# A nanobody against the retroelement protein Avd

The target is Avd, a bacterial protein belonging to a diversity-generating retroelement. The site lies mostly on helices and mixes hydrophobic side chains with many charged ones. The binder is a 122-residue nanobody. All structures and binding effects here are model predictions, and experiments might disagree.

Target sequence: MVELSRMEVRADDVIQYGYIAVKQFPKSEKFVLATRITDTMWELAALISSAIDAQYNSDKIKLMKEADRELRKLRIMVRNSMKLGFLPFKKYEHWSKLNDELGRMIGAWMRQISNRKG

Starting nanobody: QVQLAESGGGLVQAGGSLRLSCAASGRTSSGGVEGWFRQAPGKERDFVAGIRISNGGTYYADSVKGRFTITRDNYKNTLYLQMDSLKPEDTAVYYCKGAAVDEDGPGFYFVWGQGTLVTVSS

Predicted structure:
Amino acid sequence: MVELSRMEVRADDVIQYGYIAVKQFPKSEKFVLATRITDTMWELAALISSAIDAQYNSDKIKLMKEADRELRKLRIMVRNSMKLGFLPFKKYEHWSKLNDELGRMIGAWMRQISNRKG
Amino acid sequence: QVQLAESGGGLVQAGGSLRLSCAASGRTSSGGVEGWFRQAPGKERDFVAGIRISNGGTYYADSVKGRFTITRDNYKNTLYLQMDSLKPEDTAVYYCKGAAVDEDGPGFYFVWGQGTLVTVSS
Repeated sequence: MVELSRMEVRADDVIQYGYIAVKQFPKSEKFVLATRITDTMWELAALISSAIDAQYNSDKIKLMKEADRELRKLRIMVRNSMKLGFLPFKKYEHWSKLNDELGRMIGAWMRQISNRKG
Repeated sequence: QVQLAESGGGLVQAGGSLRLSCAASGRTSSGGVEGWFRQAPGKERDFVAGIRISNGGTYYADSVKGRFTITRDNYKNTLYLQMDSLKPEDTAVYYCKGAAVDEDGPGFYFVWGQGTLVTVSS
């Protein structure tokens, strides 16, 4: 069973690493791509926190589906940051691992909620 | 240091309307999701509505959809909740939830207001 405090910690890990990673982007990209990435990470964390705080499963699932959607957007931007040469492959690899772990936790939690009340 | 202050609560008859405000002081996030939550007597805090700062996209609990409208004034850093067609079951303390970033670091944290009481009489 996915523990909610661990999911919040993993989201923090994604965000903390993401801030470090975008510091290395070219100055021109810090106002465009880096800002998009940080906004997406903020939206992801806020949606997870709100889903945890909601009391009804329908609201929880709705918010967590949006969090999963934001995580997919983040994966796209992270991959393209590496392809465009803004992000070294080793940093891309680590950040992707953190994102994948969070994605598995989000999915597991949604399945737990769906199985209990369908 | 961010502080949130709700206002606009009060007593209203069923079917009436109220507009809640949540003013932020200090440095707030330019991104993320802000929201309203409520806690009825003897119950746990529950999600009401949220808004994405970046594009204005909104989220509503099923219990309030179609009756409540969340908006944000990015210039004033103020979050609003327009509550129409109020019902006695909407009676609760309403809290806003925001996000803040550290001035000098890569940290962020969530902030809650102190709450504003809404009472809907039959």

Residues are numbered sequentially along each chain, without an antibody numbering scheme. Every edit is in the nanobody, and each variant is compared with the parent sequence, the best design up to that point.

## Across the three CDRs

Q: G31 in CDR1 grazes Avd's D39 and W42, while F110 in CDR3 packs against its A46 and S49. What does G31R/F110D do?

A: Predicted affinity decreases sharply, and the variant has no reliable pose. Arginine may crowd the loop, or aspartate may put a charge where a nonpolar ring fits. The pair cannot tell us which.

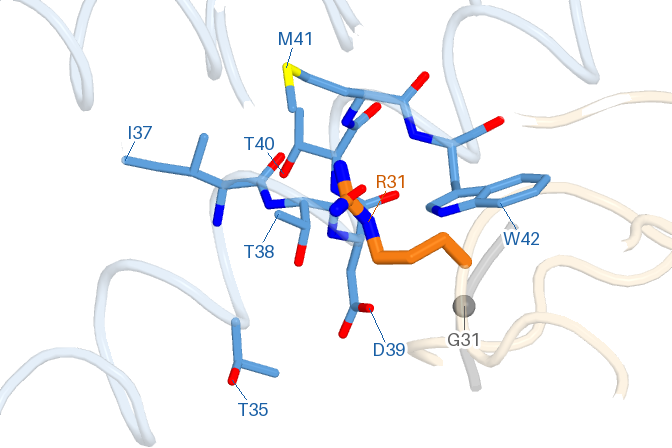
G31R laid onto the parent's pose near Avd's D39 and W42, with the old side chain gray, the new one orange and target residues blue. Each close-up shows one of several predicted models, with close polar atoms joined by dashes; only those that persist from model to model count as bonds in the text.

Q: P106 in CDR3 rests on the target's Y19. How does P106Y fare?

A: Predicted affinity decreases, and the docking becomes uncertain. Proline may hold the loop in a shape that tyrosine does not preserve.

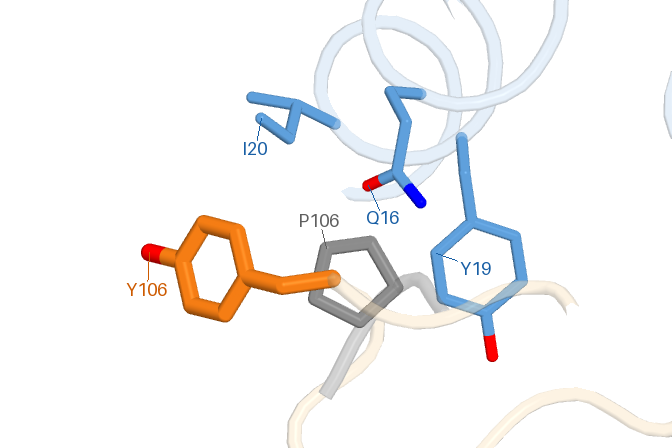
P106Y with Avd's Q16, Y19 and I20.

Q: R52 in CDR2 forms salt bridges with Avd's E43, E66 and E70. What follows from R52H?

A: There is a large decrease in predicted affinity, with no dependable pose. Histidine is shorter and mostly neutral, so it probably cannot satisfy three clustered glutamates.

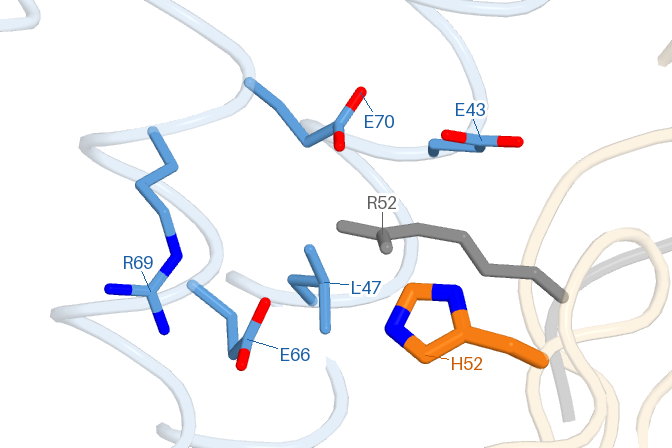
R52H with Avd's E43, E66 and E70.

Q: S30 in CDR1 only brushes the target's D39. What about S30I?

A: Predicted affinity decreases, and the model cannot place the binder with confidence. A hydrophobic branch is probably a poorer neighbour for a carboxylate than a hydroxyl is.

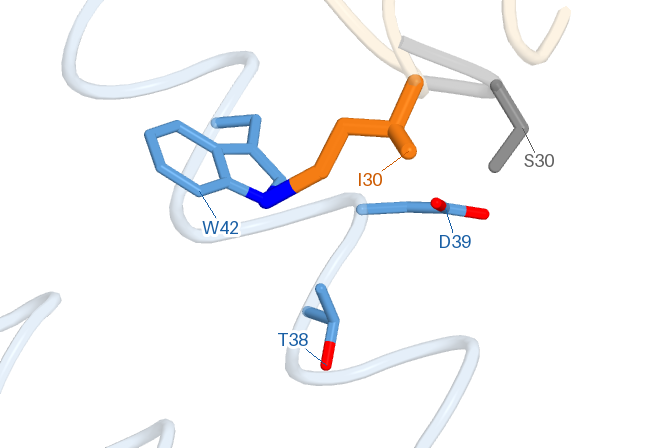
S30I near Avd's T38, D39 and W42.

Q: S29 in CDR1 and A99 in CDR3 both lean on Avd's W42. What is the effect of S29P/A99M?

A: Predicted affinity increases, and this variant becomes the parent sequence. Both new residues pack on W42, M99 also reaches the target's A46, and the binder's F108 picks up Avd's D12. Methionine may fill spare space and proline may steady CDR1, but neither is tested alone.

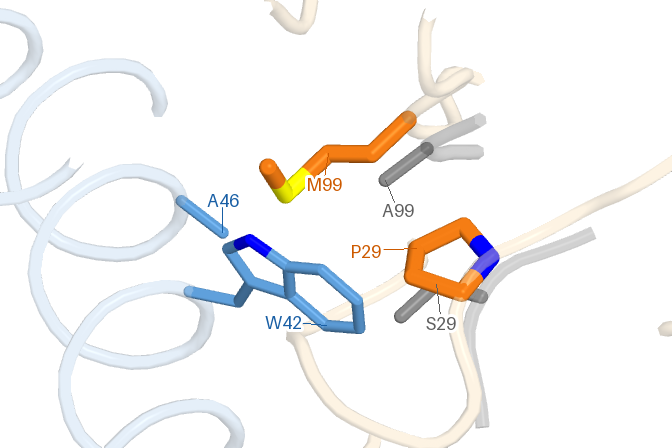
S29P/A99M with Avd's W42 and A46.

## The base of CDR3

Q: K97 makes a hydrogen bond to Avd's S49 and a salt bridge with its D53. What happens with K97S?

A: Predicted affinity decreases steeply, and no convincing pose emerges. Serine is polar, but it likely lacks both the reach and the charge these partners need.

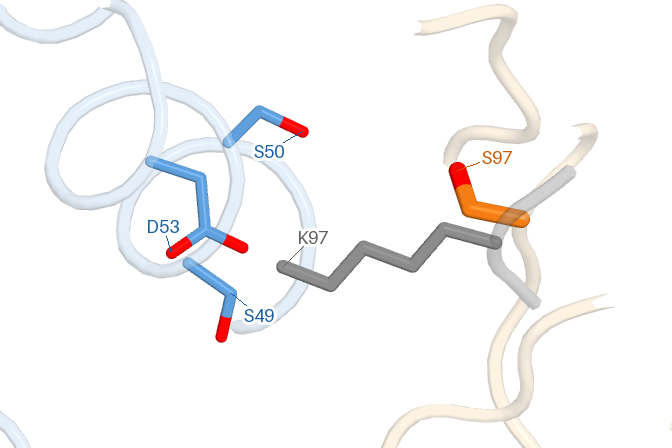
K97S with Avd's S49, S50 and D53.

Q: In the parent sequence, K97 holds those same partners, and F110 packs on the target's L4, A46 and S49. How does K97S/F110W compare?

A: Again the decrease in predicted affinity is large and the pose unresolved. K97S does comparable damage alone, so we learn only that tryptophan does not rescue it.

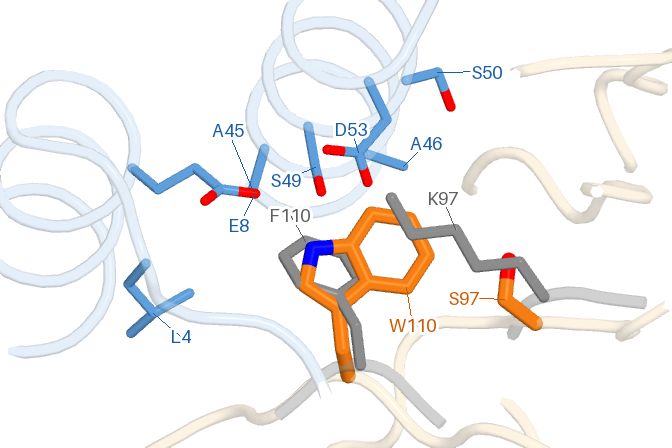
K97S/F110W with Avd's L4, A46, S49 and D53.

Q: What if the lysine facing Avd's S49 and D53 becomes aromatic, as in K97F?

A: Predicted affinity decreases greatly, without a trustworthy pose. Phenylalanine offers bulk but neither a charge nor a hydrogen bond donor. Together with serine, it suggests that lysine's charged tip is what matters.

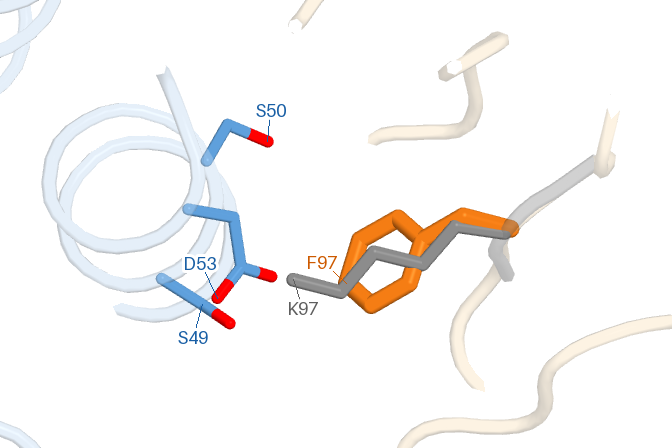
K97F laid onto the parent's pose, with Avd's S49, S50 and D53.

## The CDR1 glycines and the neighbouring loops

Q: G32 lightly touches Avd's D39, W42, E43 and A46. What comes of G32I?

A: The result is a decrease in predicted affinity. I32 finds no lasting contact, while the binder's P29 leaves W42 and its V33 leaves A46 and L47. New contacts, from binder E34 to target A46 and from the backbone of binder I53 to target E43, do not compensate. The loop seems to rearrange around the added side chain.

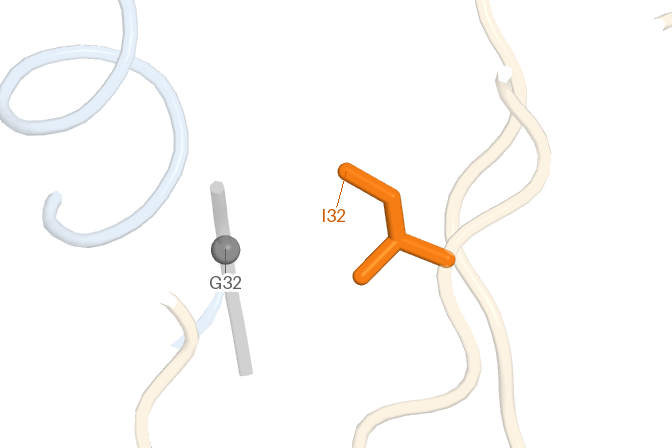
G32I, with the old binder laid onto the new pose and no target residue close enough to draw.

Q: G31 makes only glancing contact with the target's D39 and W42. How does G31Y change things?

A: Predicted affinity decreases sharply. Y31 packs on both residues and hydrogen bonds to W42, yet the binder's P29 loses W42 and its framework R45 loses a backbone hydrogen bond to Avd's Q55. Local gains may come at the cost of the wider fit.

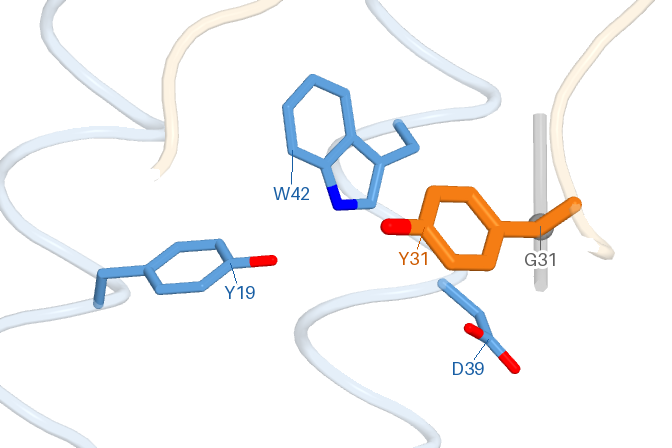
G31Y with Avd's Y19, D39 and W42.

Q: G32 skims the surface around Avd's W42 and E43, and P106 packs on its Q16 and Y19. What does G32Y/P106L give?

A: It gives a large decrease in predicted affinity. Y32 has no stable partner, L106 merely grazes the target's K23, and the binder's P29 comes off W42. Both loops may be disturbed, since each position also suffers from a single edit.

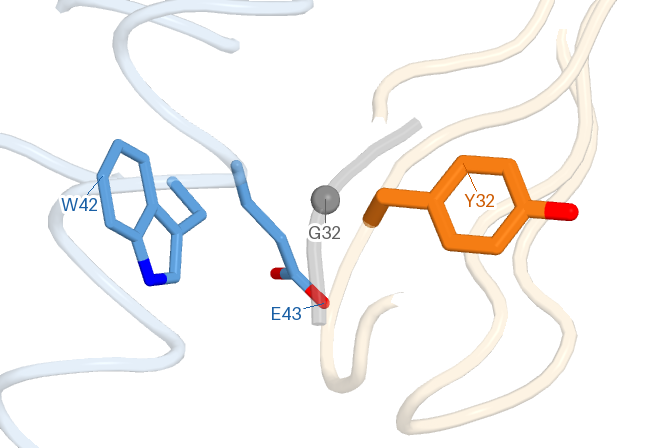
G32Y with Avd's W42 and E43.

Q: F108 in CDR3 lies against Avd's D12, I15 and A45. What is the outcome of F108W?

A: Predicted affinity is essentially unchanged, and the parent sequence stays. W108 keeps all three contacts and adds a hydrogen bond to D12, but the binder's M99 loses the target's A46. Gain and loss may cancel.

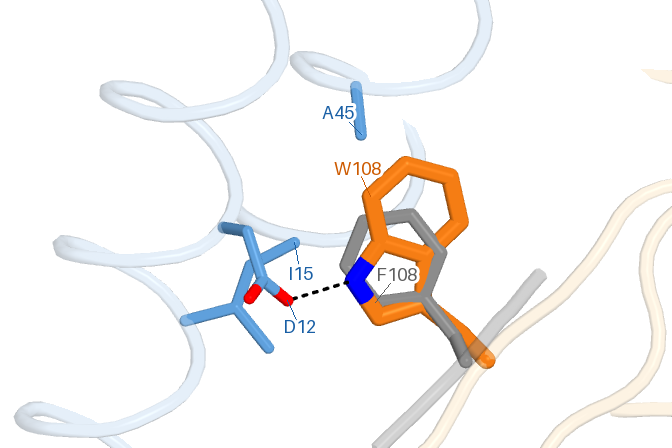
F108W with Avd's D12, I15 and A45.

Q: Next to the lightly touching G32, V33 packs on the target's E43, A46 and L47. What happens in G32K/V33Y?

A: Predicted affinity decreases heavily, and the binder has no well-defined placement. Lysine might seem suited to the acidic neighbourhood, but it replaces the glycine, and tyrosine may be too large for valine's space. Their effects cannot be separated.

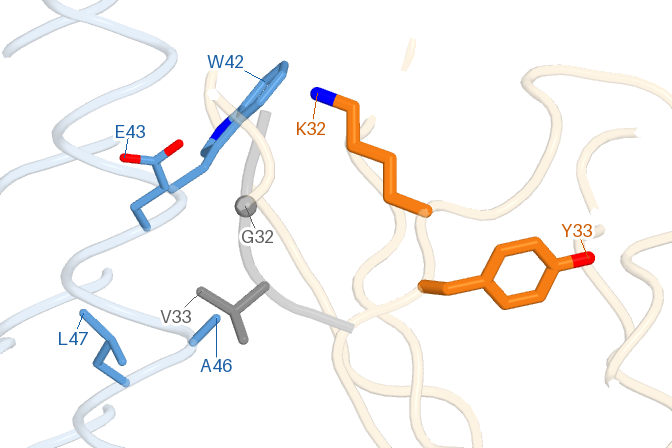
G32K/V33Y laid onto the parent's pose, with Avd's W42, E43, A46 and L47.

Q: G32 sits at the edge of contact, while R52 pairs with Avd's E43, E66 and E70, close to its positive K73. How does G32T/R52W do?

A: A steep decrease in predicted affinity follows, and the pose is uncertain. Tryptophan cannot form salt bridges, which fits the histidine result, though G32T may contribute too.

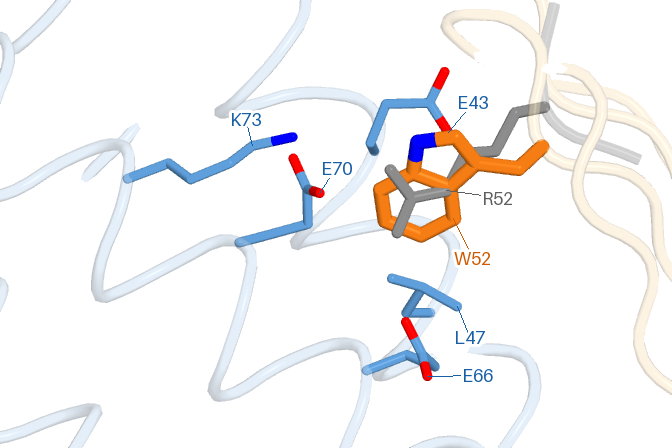
R52W with Avd's E43, E66, E70 and K73.

## CDR3 and CDR1 along the helices

Q: In CDR3, V101 packs on Avd's W42, and F110 on its L4, A46 and S49. What results from V101W/F110T?

A: Predicted affinity decreases. W101 still packs on W42, but T110 only just reaches S49. The binder gains hydrogen bonds from K97 to the backbone of target S49 and from the F108 backbone to target D12. Lost ring packing at 110 is a plausible cause, though neither edit is isolated.

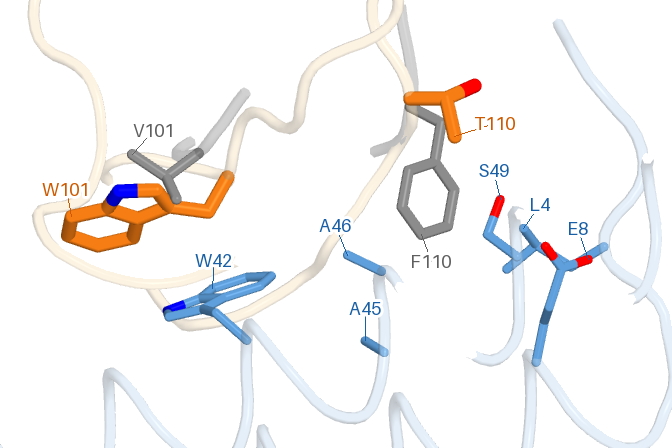
V101W/F110T with Avd's L4, W42, A46 and S49.

Q: Back at F108, which touches the target's D12, I15 and A45, what does F108Y do?

A: Predicted affinity increases, so F108Y joins S29P/A99M in the parent sequence. Y108 packs on I15 and A45 but no longer on D12. A hydroxyl may suit this partly polar edge, but it shows no new hydrogen bond, and the contacts do not explain the gain.

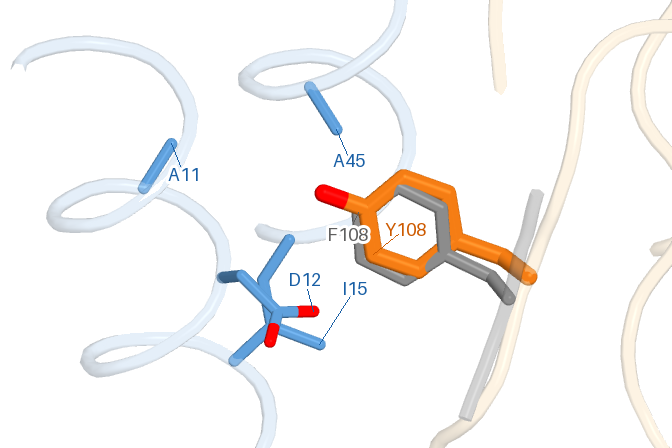
F108Y with Avd's A11, D12, I15 and A45.

Q: G31 and G32 both graze Avd's D39, W42 and E43, and G32 also its A46. What is the effect of G31T/G32S?

A: Even with these small side chains, predicted affinity decreases. Neither keeps a steady contact. The binder's S30 loses a hydrogen bond to target D39, and its V33 leaves A46 and L47, although the backbone of binder I53 gains a bond to target E43. CDR1 probably needs glycine's compactness or backbone freedom here.

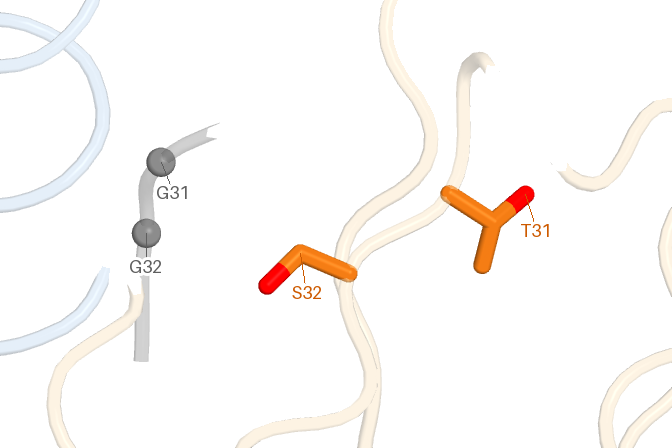
G31T/G32S, with the old binder laid onto the new pose and no target residue near enough to draw.

## What Avd wants from a binder

The best design is S29P/A99M/F108Y, with a large increase in predicted affinity over the start and a confidently modelled interface.

Final nanobody: QVQLAESGGGLVQAGGSLRLSCAASGRTPSGGVEGWFRQAPGKERDFVAGIRISNGGTYYADSVKGRFTITRDNYKNTLYLQMDSLKPEDTAVYYCKGMAVDEDGPGYYFVWGQGTLVTVSS

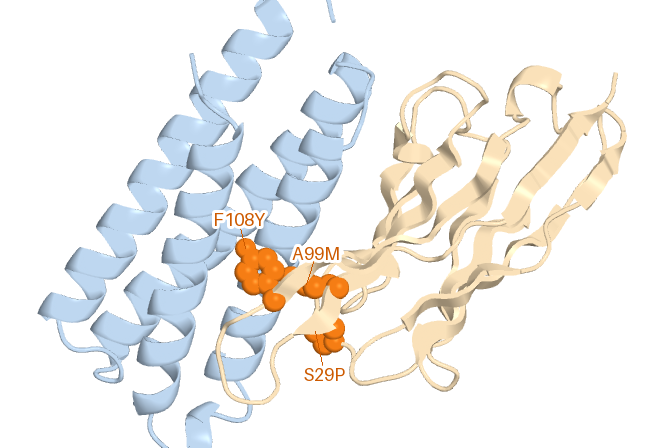
The final complex, with Avd pale blue, the nanobody pale orange and the side chains changed by S29P/A99M/F108Y as orange spheres.

The predictions favor long, positive side chains at two binder positions: R52 for Avd's E43, E66 and E70, and K97 for its S49 and D53. Every variant replacing either shows a large decrease in predicted affinity.

Between the charges, they favor nonpolar packing, with binder M99 and V101 on Avd's W42, V33 on its A46 and L47, and F110 on its A45, A46 and S49. Aromatic rings fit at binder position 108, against Avd's I15 and A45, and tyrosine does best of the three tried. Proline is preferred at 106, beside the target's Q16 and Y19. The binder's F37, F47 and Y59 add packing in the model, and its D62 pairs with Avd's K62, but these positions are untested.

In CDR1, the predictions favor a small polar S30 next to Avd's D39 and glycines at 31 and 32. They argue against giving those glycines side chains, removing either positive anchor, or accepting a new contact that displaces neighbouring ones.